# Substitutions in an antibody Fv directed at a Dacryopinax primogenitus protein

The target is an NADP-binding protein from Dacryopinax primogenitus, or possibly one domain of it.

Target sequence: MSEAQVWLVTGANSGFGKLMIELVLRRGGKCVATSIDPSALKPLEEAYRGSLLNLYLDVNNESEILAAFSEARETFGRVDVVFNNAGLLLRGVVESVPEATARKVFDVNFWGSTNVTKEAVRFFREVNGPKRGGKMVVVSSSSGIVAGPLFAHYAASKQAVEAVTVGMSKELKPEWNIQALSLSSHKNTCSTL

Starting Fv, with heavy chain (HC) and light chain (LC) each numbered sequentially: VH: EVQLQQFGAELVKPGASVKISCKASGYFFIIHPMDWVKQSHGKSLEWIGDIFPLVDWVVYNQKFKGKATLTVDKSSSTAYMELRSLTSEDTAIYYCARLADFVFDHWGQGTSVTVSS VL: DIVMTQSPSSLSVSAGEKVTMSCKSSQSLFSVQFKKNGLAWYQQKPGQPPKLLISGASTRESGVPDRFTGSGSGTDFTLTISSVQAEDLAVYYCQNTRRTPYTFGAGTKLELK

Folding the sequences together gives this model.
Amino acid sequence: MSEAQVWLVTGANSGFGKLMIELVLRRGGKCVATSIDPSALKPLEEAYRGSLLNLYLDVNNESEILAAFSEARETFGRVDVVFNNAGLLLRGVVESVPEATARKVFDVNFWGSTNVTKEAVRFFREVNGPKRGGKMVVVSSSSGIVAGPLFAHYAASKQAVEAVTVGMSKELKPEWNIQALSLSSHKNTCSTL
Amino acid sequence: EVQLQQFGAELVKPGASVKISCKASGYFFIIHPMDWVKQSHGKSLEWIGDIFPLVDWVVYNQKFKGKATLTVDKSSSTAYMELRSLTSEDTAIYYCARLADFVFDHWGQGTSVTVSS
Amino acid sequence: DIVMTQSPSSLSVSAGEKVTMSCKSSQSLFSVQFKKNGLAWYQQKPGQPPKLLISGASTRESGVPDRFTGSGSGTDFTLTISSVQAEDLAVYYCQNTRRTPYTFGAGTKLELK
Repeated sequence: MSEAQVWLVTGANSGFGKLMIELVLRRGGKCVATSIDPSALKPLEEAYRGSLLNLYLDVNNESEILAAFSEARETFGRVDVVFNNAGLLLRGVVESVPEATARKVFDVNFWGSTNVTKEAVRFFREVNGPKRGGKMVVVSSSSGIVAGPLFAHYAASKQAVEAVTVGMSKELKPEWNIQALSLSSHKNTCSTL
Repeated sequence: EVQLQQFGAELVKPGASVKISCKASGYFFIIHPMDWVKQSHGKSLEWIGDIFPLVDWVVYNQKFKGKATLTVDKSSSTAYMELRSLTSEDTAIYYCARLADFVFDHWGQGTSVTVSS
Repeated sequence: DIVMTQSPSSLSVSAGEKVTMSCKSSQSLFSVQFKKNGLAWYQQKPGQPPKLLISGASTRESGVPDRFTGSGSGTDFTLTISSVQAEDLAVYYCQNTRRTPYTFGAGTKLELK
């Protein structure tokens, strides 16, 4: 029998993150939903009391990342899957996008995602332990969106996080029982790195 | 053009095991659970369980725990179900079906398993 | 487990007639949070796998003729065929999609006189 899974999801308030929360909860799993707008999931809290923890998390704030994982430990005792999904879309011509705007996209898509990944690996090693380990799923862009007109900074940010994810996955030791998975919608693939 | 390909028939002896396959194409296999459904002759449909390929997460109908084992091969987009310790009660058609938005929107043609005494 | 009860077990009708079949669940299938009924209808012709007709109790799937209508909410659901055609001869199943195990009704067999 499979034990009910505990998921931590970033960017849970809309889009793919919210859909994943629904899938997990309706399959009998437990979720730590994190986002910059927890009010979007407020209606689910009463229906899934005991199975859903709905938290504010700005992935640019490392102390909030630590707090979210701490609350996950206190509430569910473990996290089996981290669904690293938070991100910003940026549309603009390269010559016209203000540098500050482009840097903000990297702060979320690259640095925020990387910091969530680092804390997830620590959590899997130190809280779950080597018998349980865990799975890190990093949502990357499809190649159909990558480097297209108007999306160059967004595509660059997603390529950067994918490269770090590949690099970190090669640093993982087998005895840690940790998988790093890259989810690409364009290839219909999930790569065990 | 979602397609779920199953092969048509297995004749097996009581006490043996059988492993049947469901090859998926035309969609993003990893993010859709694959479900298995039993239909005995002249009877209704019974849900066996599903597997979420992204993380190899299996949920079973309690009635089929210990009878069925669900696995996937992500590289070939293929789902498998193994049935063990076969009896005449396991004689049925077994379907794979894709779960999308919590309905089974595409079904394989089914594999007929016959357990002969 | 959510028990799905379909009635009648069979119907025999003439071409062009309107038919209605019932599906009742032992627990509510309505999710206030997702604003959906976890109820699907399938059509199964002899020698074929089931085919999805209706999702969310009332949403027709692409390619399903307008004569098929799903209705109801909570615990009481209805599939209606406004003008039965020869190609509609099948067994119709309702299914709980609200929570596992995803249980099916026993089916309603539609026959043409």

Every structure and every effect on binding described here is predicted by computation, not measured.

## 1. HC F28N, F52L and V59I with LC K36R

This mutant is predicted to be neutral relative to the baseline, the best design so far, which here is the starting Fv. In CDR-H1, HC F28 lies against target L183, S184, S185, N188 and T189, whereas asparagine finds no lasting partner. In CDR-H2, leucine at HC 52 keeps target W7 and L23 but loses M20, and isoleucine at HC 59 meets target R27 as valine does. LC K36R gives up a marginal contact with target E22.

The large HC F28 contact thus appears dispensable. The baseline is unchanged.

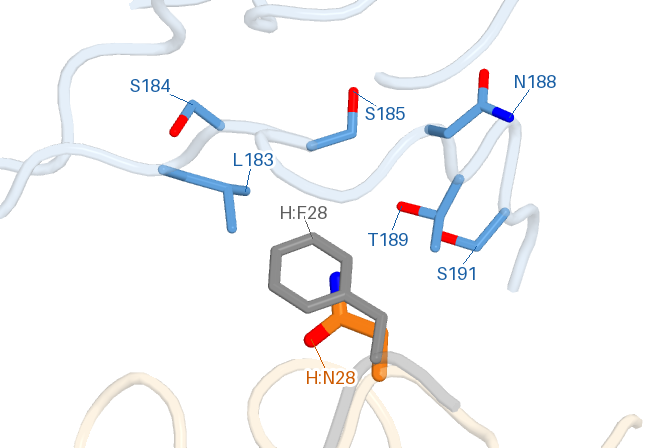
HC F28N near target L183, S184, S185, N188, T189 and S191, with the old side chain gray, the new one orange and target residues blue. In every panel, a dashed line is a polar contact in that particular model; the discussion ignores those that don't recur across predictions.

## 2. HC L54E

HC L54E is predicted to be strongly deleterious. The CDR-H2 leucine rests against target V137, on a strand among nonpolar neighbors, and with glutamate the complex can no longer be modelled reliably. A likely reason is the cost of stripping water from a carboxylate on a hydrophobic surface. Leucine is retained.

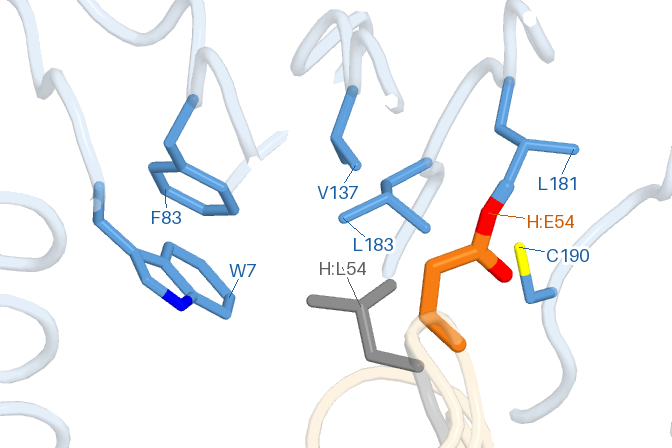
HC L54E with target W7, F83, V137, L181, L183 and C190.

## 3. HC D56G

No appreciable change is expected from HC D56G. The CDR-H2 aspartate forms a salt bridge with target K135, which glycine only grazes. This ion pair seems to contribute little, perhaps because water competes well for both charges. The substitution is not adopted.

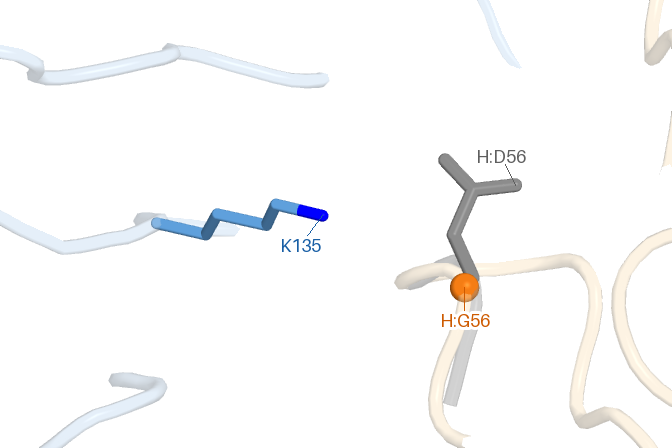
HC D56G beside target K135.

## 4. HC D50P

HC D50P is expected to hurt severely. Proline replaces the CDR-H2 salt bridge to target R27 with simple packing. HC D35 takes over as the arginine's partner, but HC F52 loses target W7 and M20, and HC W57 loses its backbone hydrogen bond to target R27.

Because the losses spread along the loop, distortion by proline may matter as much as the missing charge. Aspartate stays.

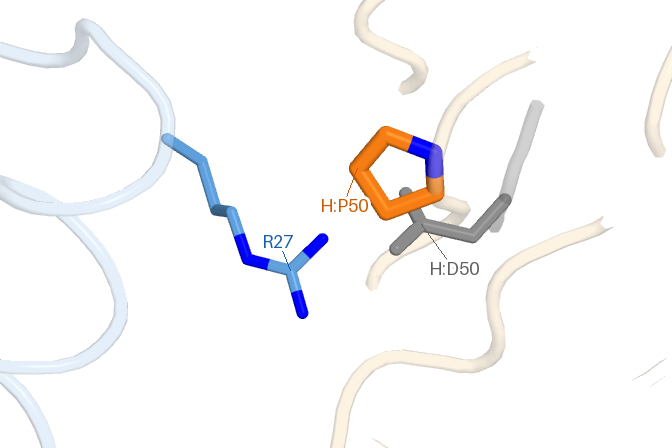
HC D50P beside target R27.

## 5. HC P33Q with LC F34M

Together, these substitutions are predicted to be neutral. HC 33, in CDR-H1, exchanges proline's contact with target L23 for packing and a hydrogen bond to target R27. In CDR-L1, LC F34 touches target E22, R26, L44 and Y48, none of which methionine holds. HC F102 also loses target E22 and L23, and LC T97 loses its hydrogen bond to target R26.

The new bond may offset these losses, or the lost contacts may be weak. Neither substitution is carried forward.

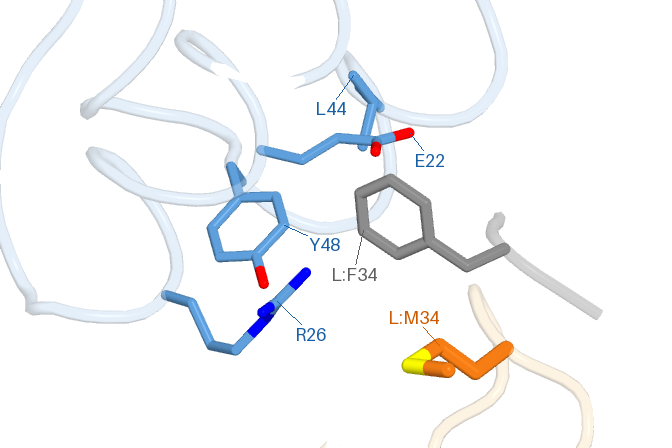
LC F34M with target E22, R26, L44 and Y48.

## 6. HC F28I, F52Y, V55T and F102R

The combination is predicted to be strongly deleterious. HC I28 covers less surface than phenylalanine but adds a backbone hydrogen bond to target N188. HC Y52 preserves the contacts with target W7, M20 and L23, while HC T55 keeps valine's contacts and adds hydrogen bonding to target Q5.

The clearest damage is in CDR-H3. HC F102 lies across target E22, L23 and R26, whereas arginine retains only R26 and brings a like charge close to it. Repulsion and lost packing are plausible causes, although no mutant isolates HC F102R. The baseline stands.

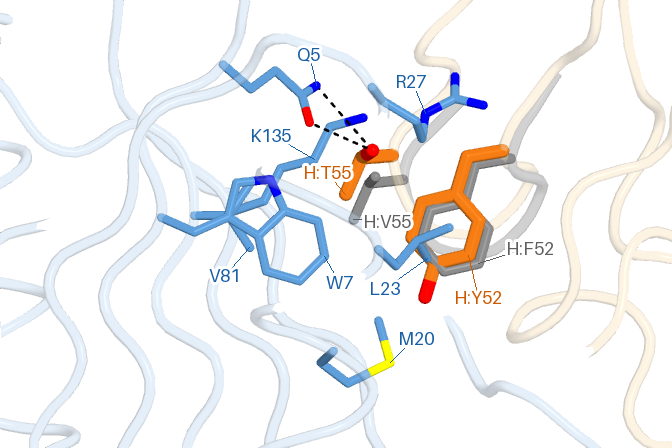
HC V55T and F52Y with target Q5, W7, M20, L23, R27, V81 and K135.

## 7. HC W57E with LC F34S

This pair is expected to hurt. HC W57, in CDR-H2, spans strand and helix, touching target Q5, W7, V24, R27 and G29. Glutamate keeps the Q5 contact and the backbone hydrogen bond to target R27, and adds a salt bridge to that arginine, but abandons the remaining packing. LC S34 has no persistent contact.

Since mutant 5 tolerates losing the LC F34 contacts, the tryptophan is the likelier cause: an ion pair seems a poor exchange for its broad ring. Both substitutions are discarded.

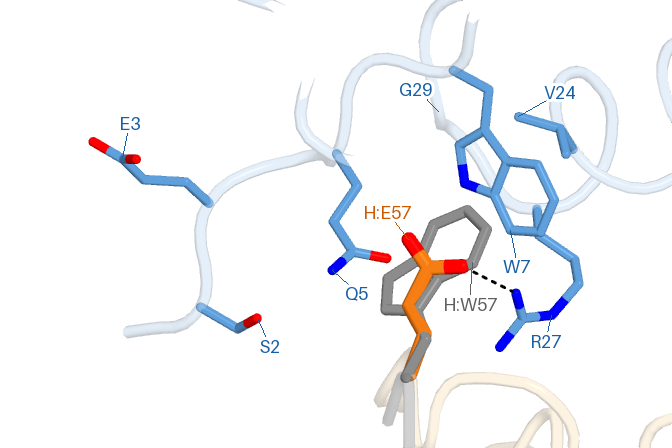
HC W57E with target S2, E3, Q5, W7, V24, R27 and G29.

## 8. HC V59Q with LC R99N

The predicted effect of these substitutions is neutral. Glutamine at HC 59 lies against target R27, as valine and isoleucine do, suggesting a permissive position. In CDR-L3, LC R99N removes a glancing contact with target R26. HC F102 and LC F34 also lose target E22, and LC Q33 loses target L44, at no evident net cost. The starting Fv remains the baseline.

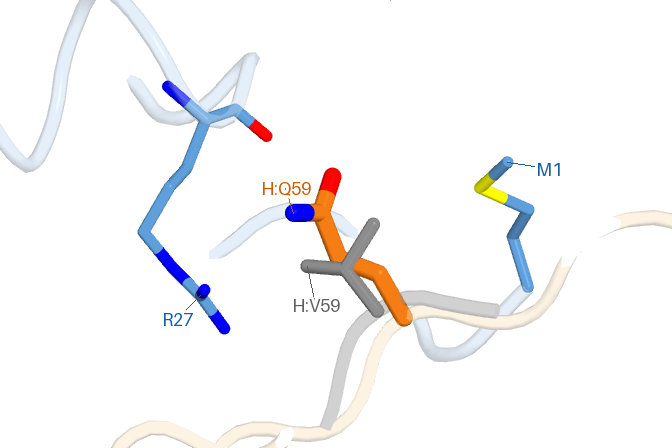
HC V59Q with target M1 and R27.

## 9. HC L99E

HC L99E is predicted to be beneficial. The CDR-H3 leucine has no stable target contact, and glutamate only brushes target L23, so direct contacts do not explain the gain.

The light chain shifts, however. LC T100 gains hydrogen bonds to the backbone of target R26, and LC Q33 trades target A47 for K18, while LC F34 leaves target R26 and L44. Added negative charge may suit a helix bearing target R26 and R27. This mutant becomes the baseline.

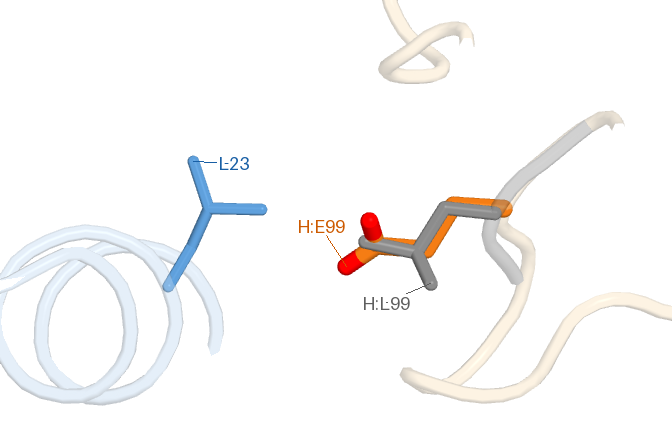
HC L99E beside target L23.

## 10. HC P33R, F52H and L54P with LC F34L

A large deleterious effect is predicted for this mutant, and its placement on the target is uncertain. In the baseline, HC P33, F52 and L54 cover target L23, W7, M20 and V137, and LC F34 touches target E22.

Arginine could repel target R27, histidine is more polar than phenylalanine, and proline could bend CDR-H2. These possibilities cannot be separated, and none of the substitutions is kept.

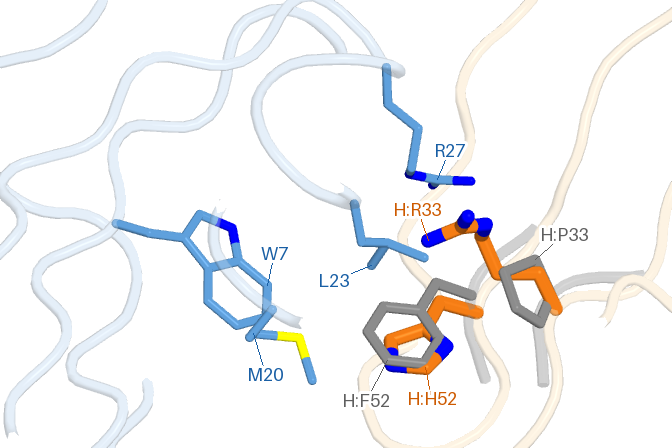
HC F52H and P33R, laid onto the baseline pose, with target W7, M20, L23 and R27.

## 11. HC D101L with LC R98L

These substitutions are expected to help. HC D101, in CDR-H3, has no regular partner, while leucine lightly touches target L19, E22 and R26. In CDR-L3, LC R98 skims target R26, A47 and Y48, and its replacement skims E22 and R26.

Larger changes occur nearby. HC E99 forms a salt bridge with target R26, LC Y102 hydrogen-bonds to the same arginine, and LC V32 meets target L44. In exchange, HC F102 loses target L23 and R26, and LC T97 loses its bond to R26. Removing poorly partnered charges may ease the approach to this helix, though neither substitution can be credited alone. Both enter the baseline.

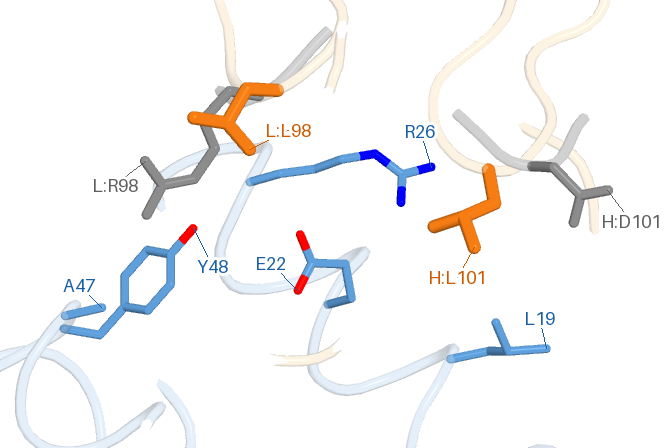
LC R98L and HC D101L with target L19, E22, R26, A47 and Y48.

## 12. HC A100G

HC A100G is predicted to be neutral. Alanine and glycine at this CDR-H3 position both make only slight contact with target R26, so the methyl group appears unimportant. LC Q33 loses a hydrogen bond to the backbone of target K18 without apparent penalty. The baseline keeps alanine.

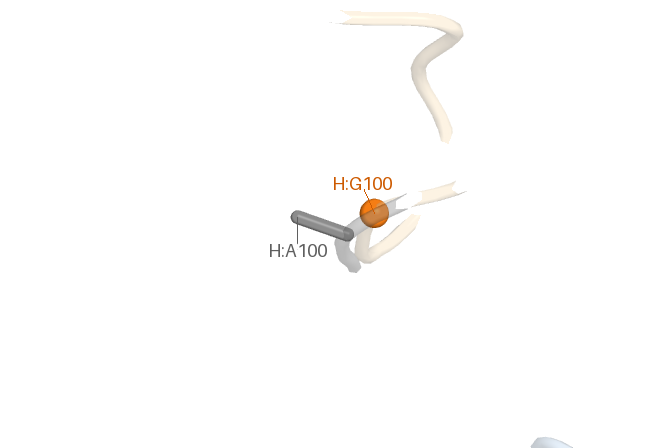
HC A100G, with no target residue close enough to be drawn.

## 13. HC F28A and A100G with LC S31G and Q33L

This set is predicted to be beneficial. HC A28 relinquishes the phenylalanine's contacts around target L183, while HC G100 and LC G31 lose faint contacts with target R26 and E22, respectively.

In CDR-L1, LC Q33 hydrogen-bonds to target K18 and E22 and touches L44. Leucine gives up those bonds and nestles between two helices, against target K18, E22, L41 and L44. HC F102 gains target L19 and recovers L23 and R26, while HC E99 and LC Y102 lose their polar links to R26.

Better nonpolar packing is a reasonable explanation, but LC Q33L is not isolated, and only HC A100G has been tested alone. All four substitutions pass into the baseline.

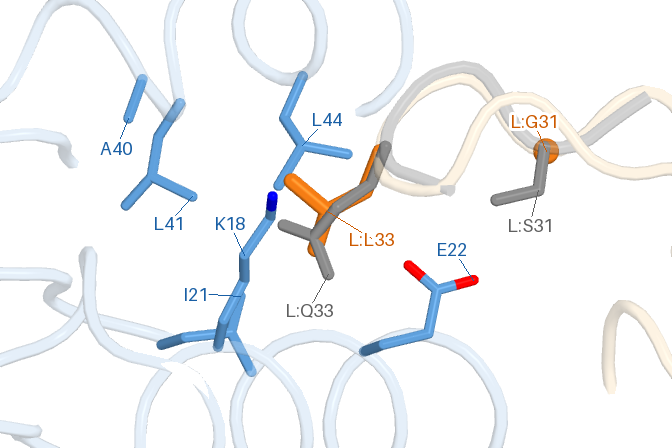
LC Q33L and S31G with target K18, I21, E22, A40, L41 and L44.

## 14. HC I31A, F52Q and W57D with LC R99Y

These substitutions are expected to hurt badly, and no dependable bound structure emerges. In the baseline, HC I31 contacts target L183, HC F52 and W57 together cover target W7 and the adjacent helix, and LC R99 just reaches target R26 and Y48.

Replacing both HC aromatic rings with smaller polar groups probably dismantles the hydrophobic core, consistent with mutant 7, although individual contributions are unknown. The baseline is retained.

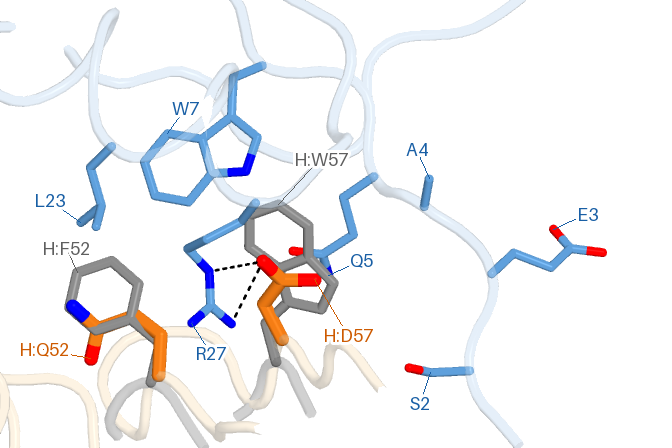
HC W57D and F52Q with target S2, E3, A4, Q5, W7, L23 and R27.

## The resulting design

Mutant 13 is the best design overall, carrying HC F28A, L99E, A100G and D101L with LC S31G, Q33L and R98L. It is predicted to be far better than the starting Fv, and its interface is modelled with confidence.

Final sequence: VH: EVQLQQFGAELVKPGASVKISCKASGYAFIIHPMDWVKQSHGKSLEWIGDIFPLVDWVVYNQKFKGKATLTVDKSSSTAYMELRSLTSEDTAIYYCAREGLFVFDHWGQGTSVTVSS VL: DIVMTQSPSSLSVSAGEKVTMSCKSSQSLFGVLFKKNGLAWYQQKPGQPPKLLISGASTRESGVPDRFTGSGSGTDFTLTISSVQAEDLAVYYCQNTLRTPYTFGAGTKLELK

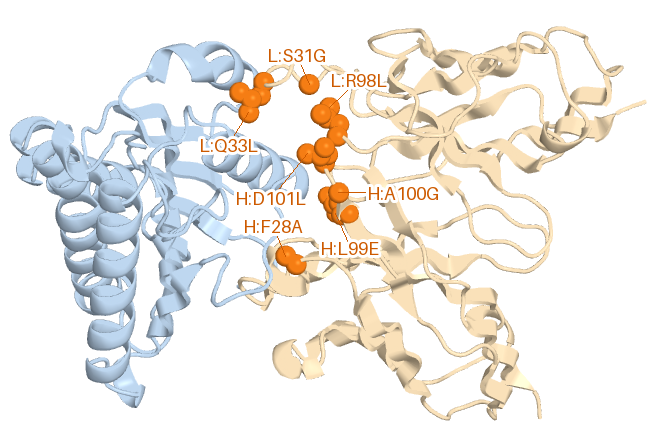
The whole final complex, with the target pale blue, the binder pale orange and side chains that differ from the start as orange spheres.

## What the target asks of a binder

The predictions favor a hydrophobic CDR-H2 over target W7, M20, L23, V24, V81 and V137. This means tryptophan at HC 57, leucine at HC 54, valine at HC 55 and a nonpolar residue at HC 52, with HC D50 positioned against target R27.

Along the helices, they favor phenylalanine at HC 102 and glutamate at HC 99. Leucines at HC 101, LC 33 and LC 98 also belong to improved mutants, though each enters alongside other substitutions. HC 28, 56, 59 and 100 and LC 34 appear more tolerant.

The features to avoid are charge at HC 54, proline at HC 50 and, on evidence from combined substitutions, small polar replacements for HC F52 and W57 or a new positive charge beside target R26. Extra hydrogen bonds and salt bridges are not predicted to compensate reliably for lost core packing.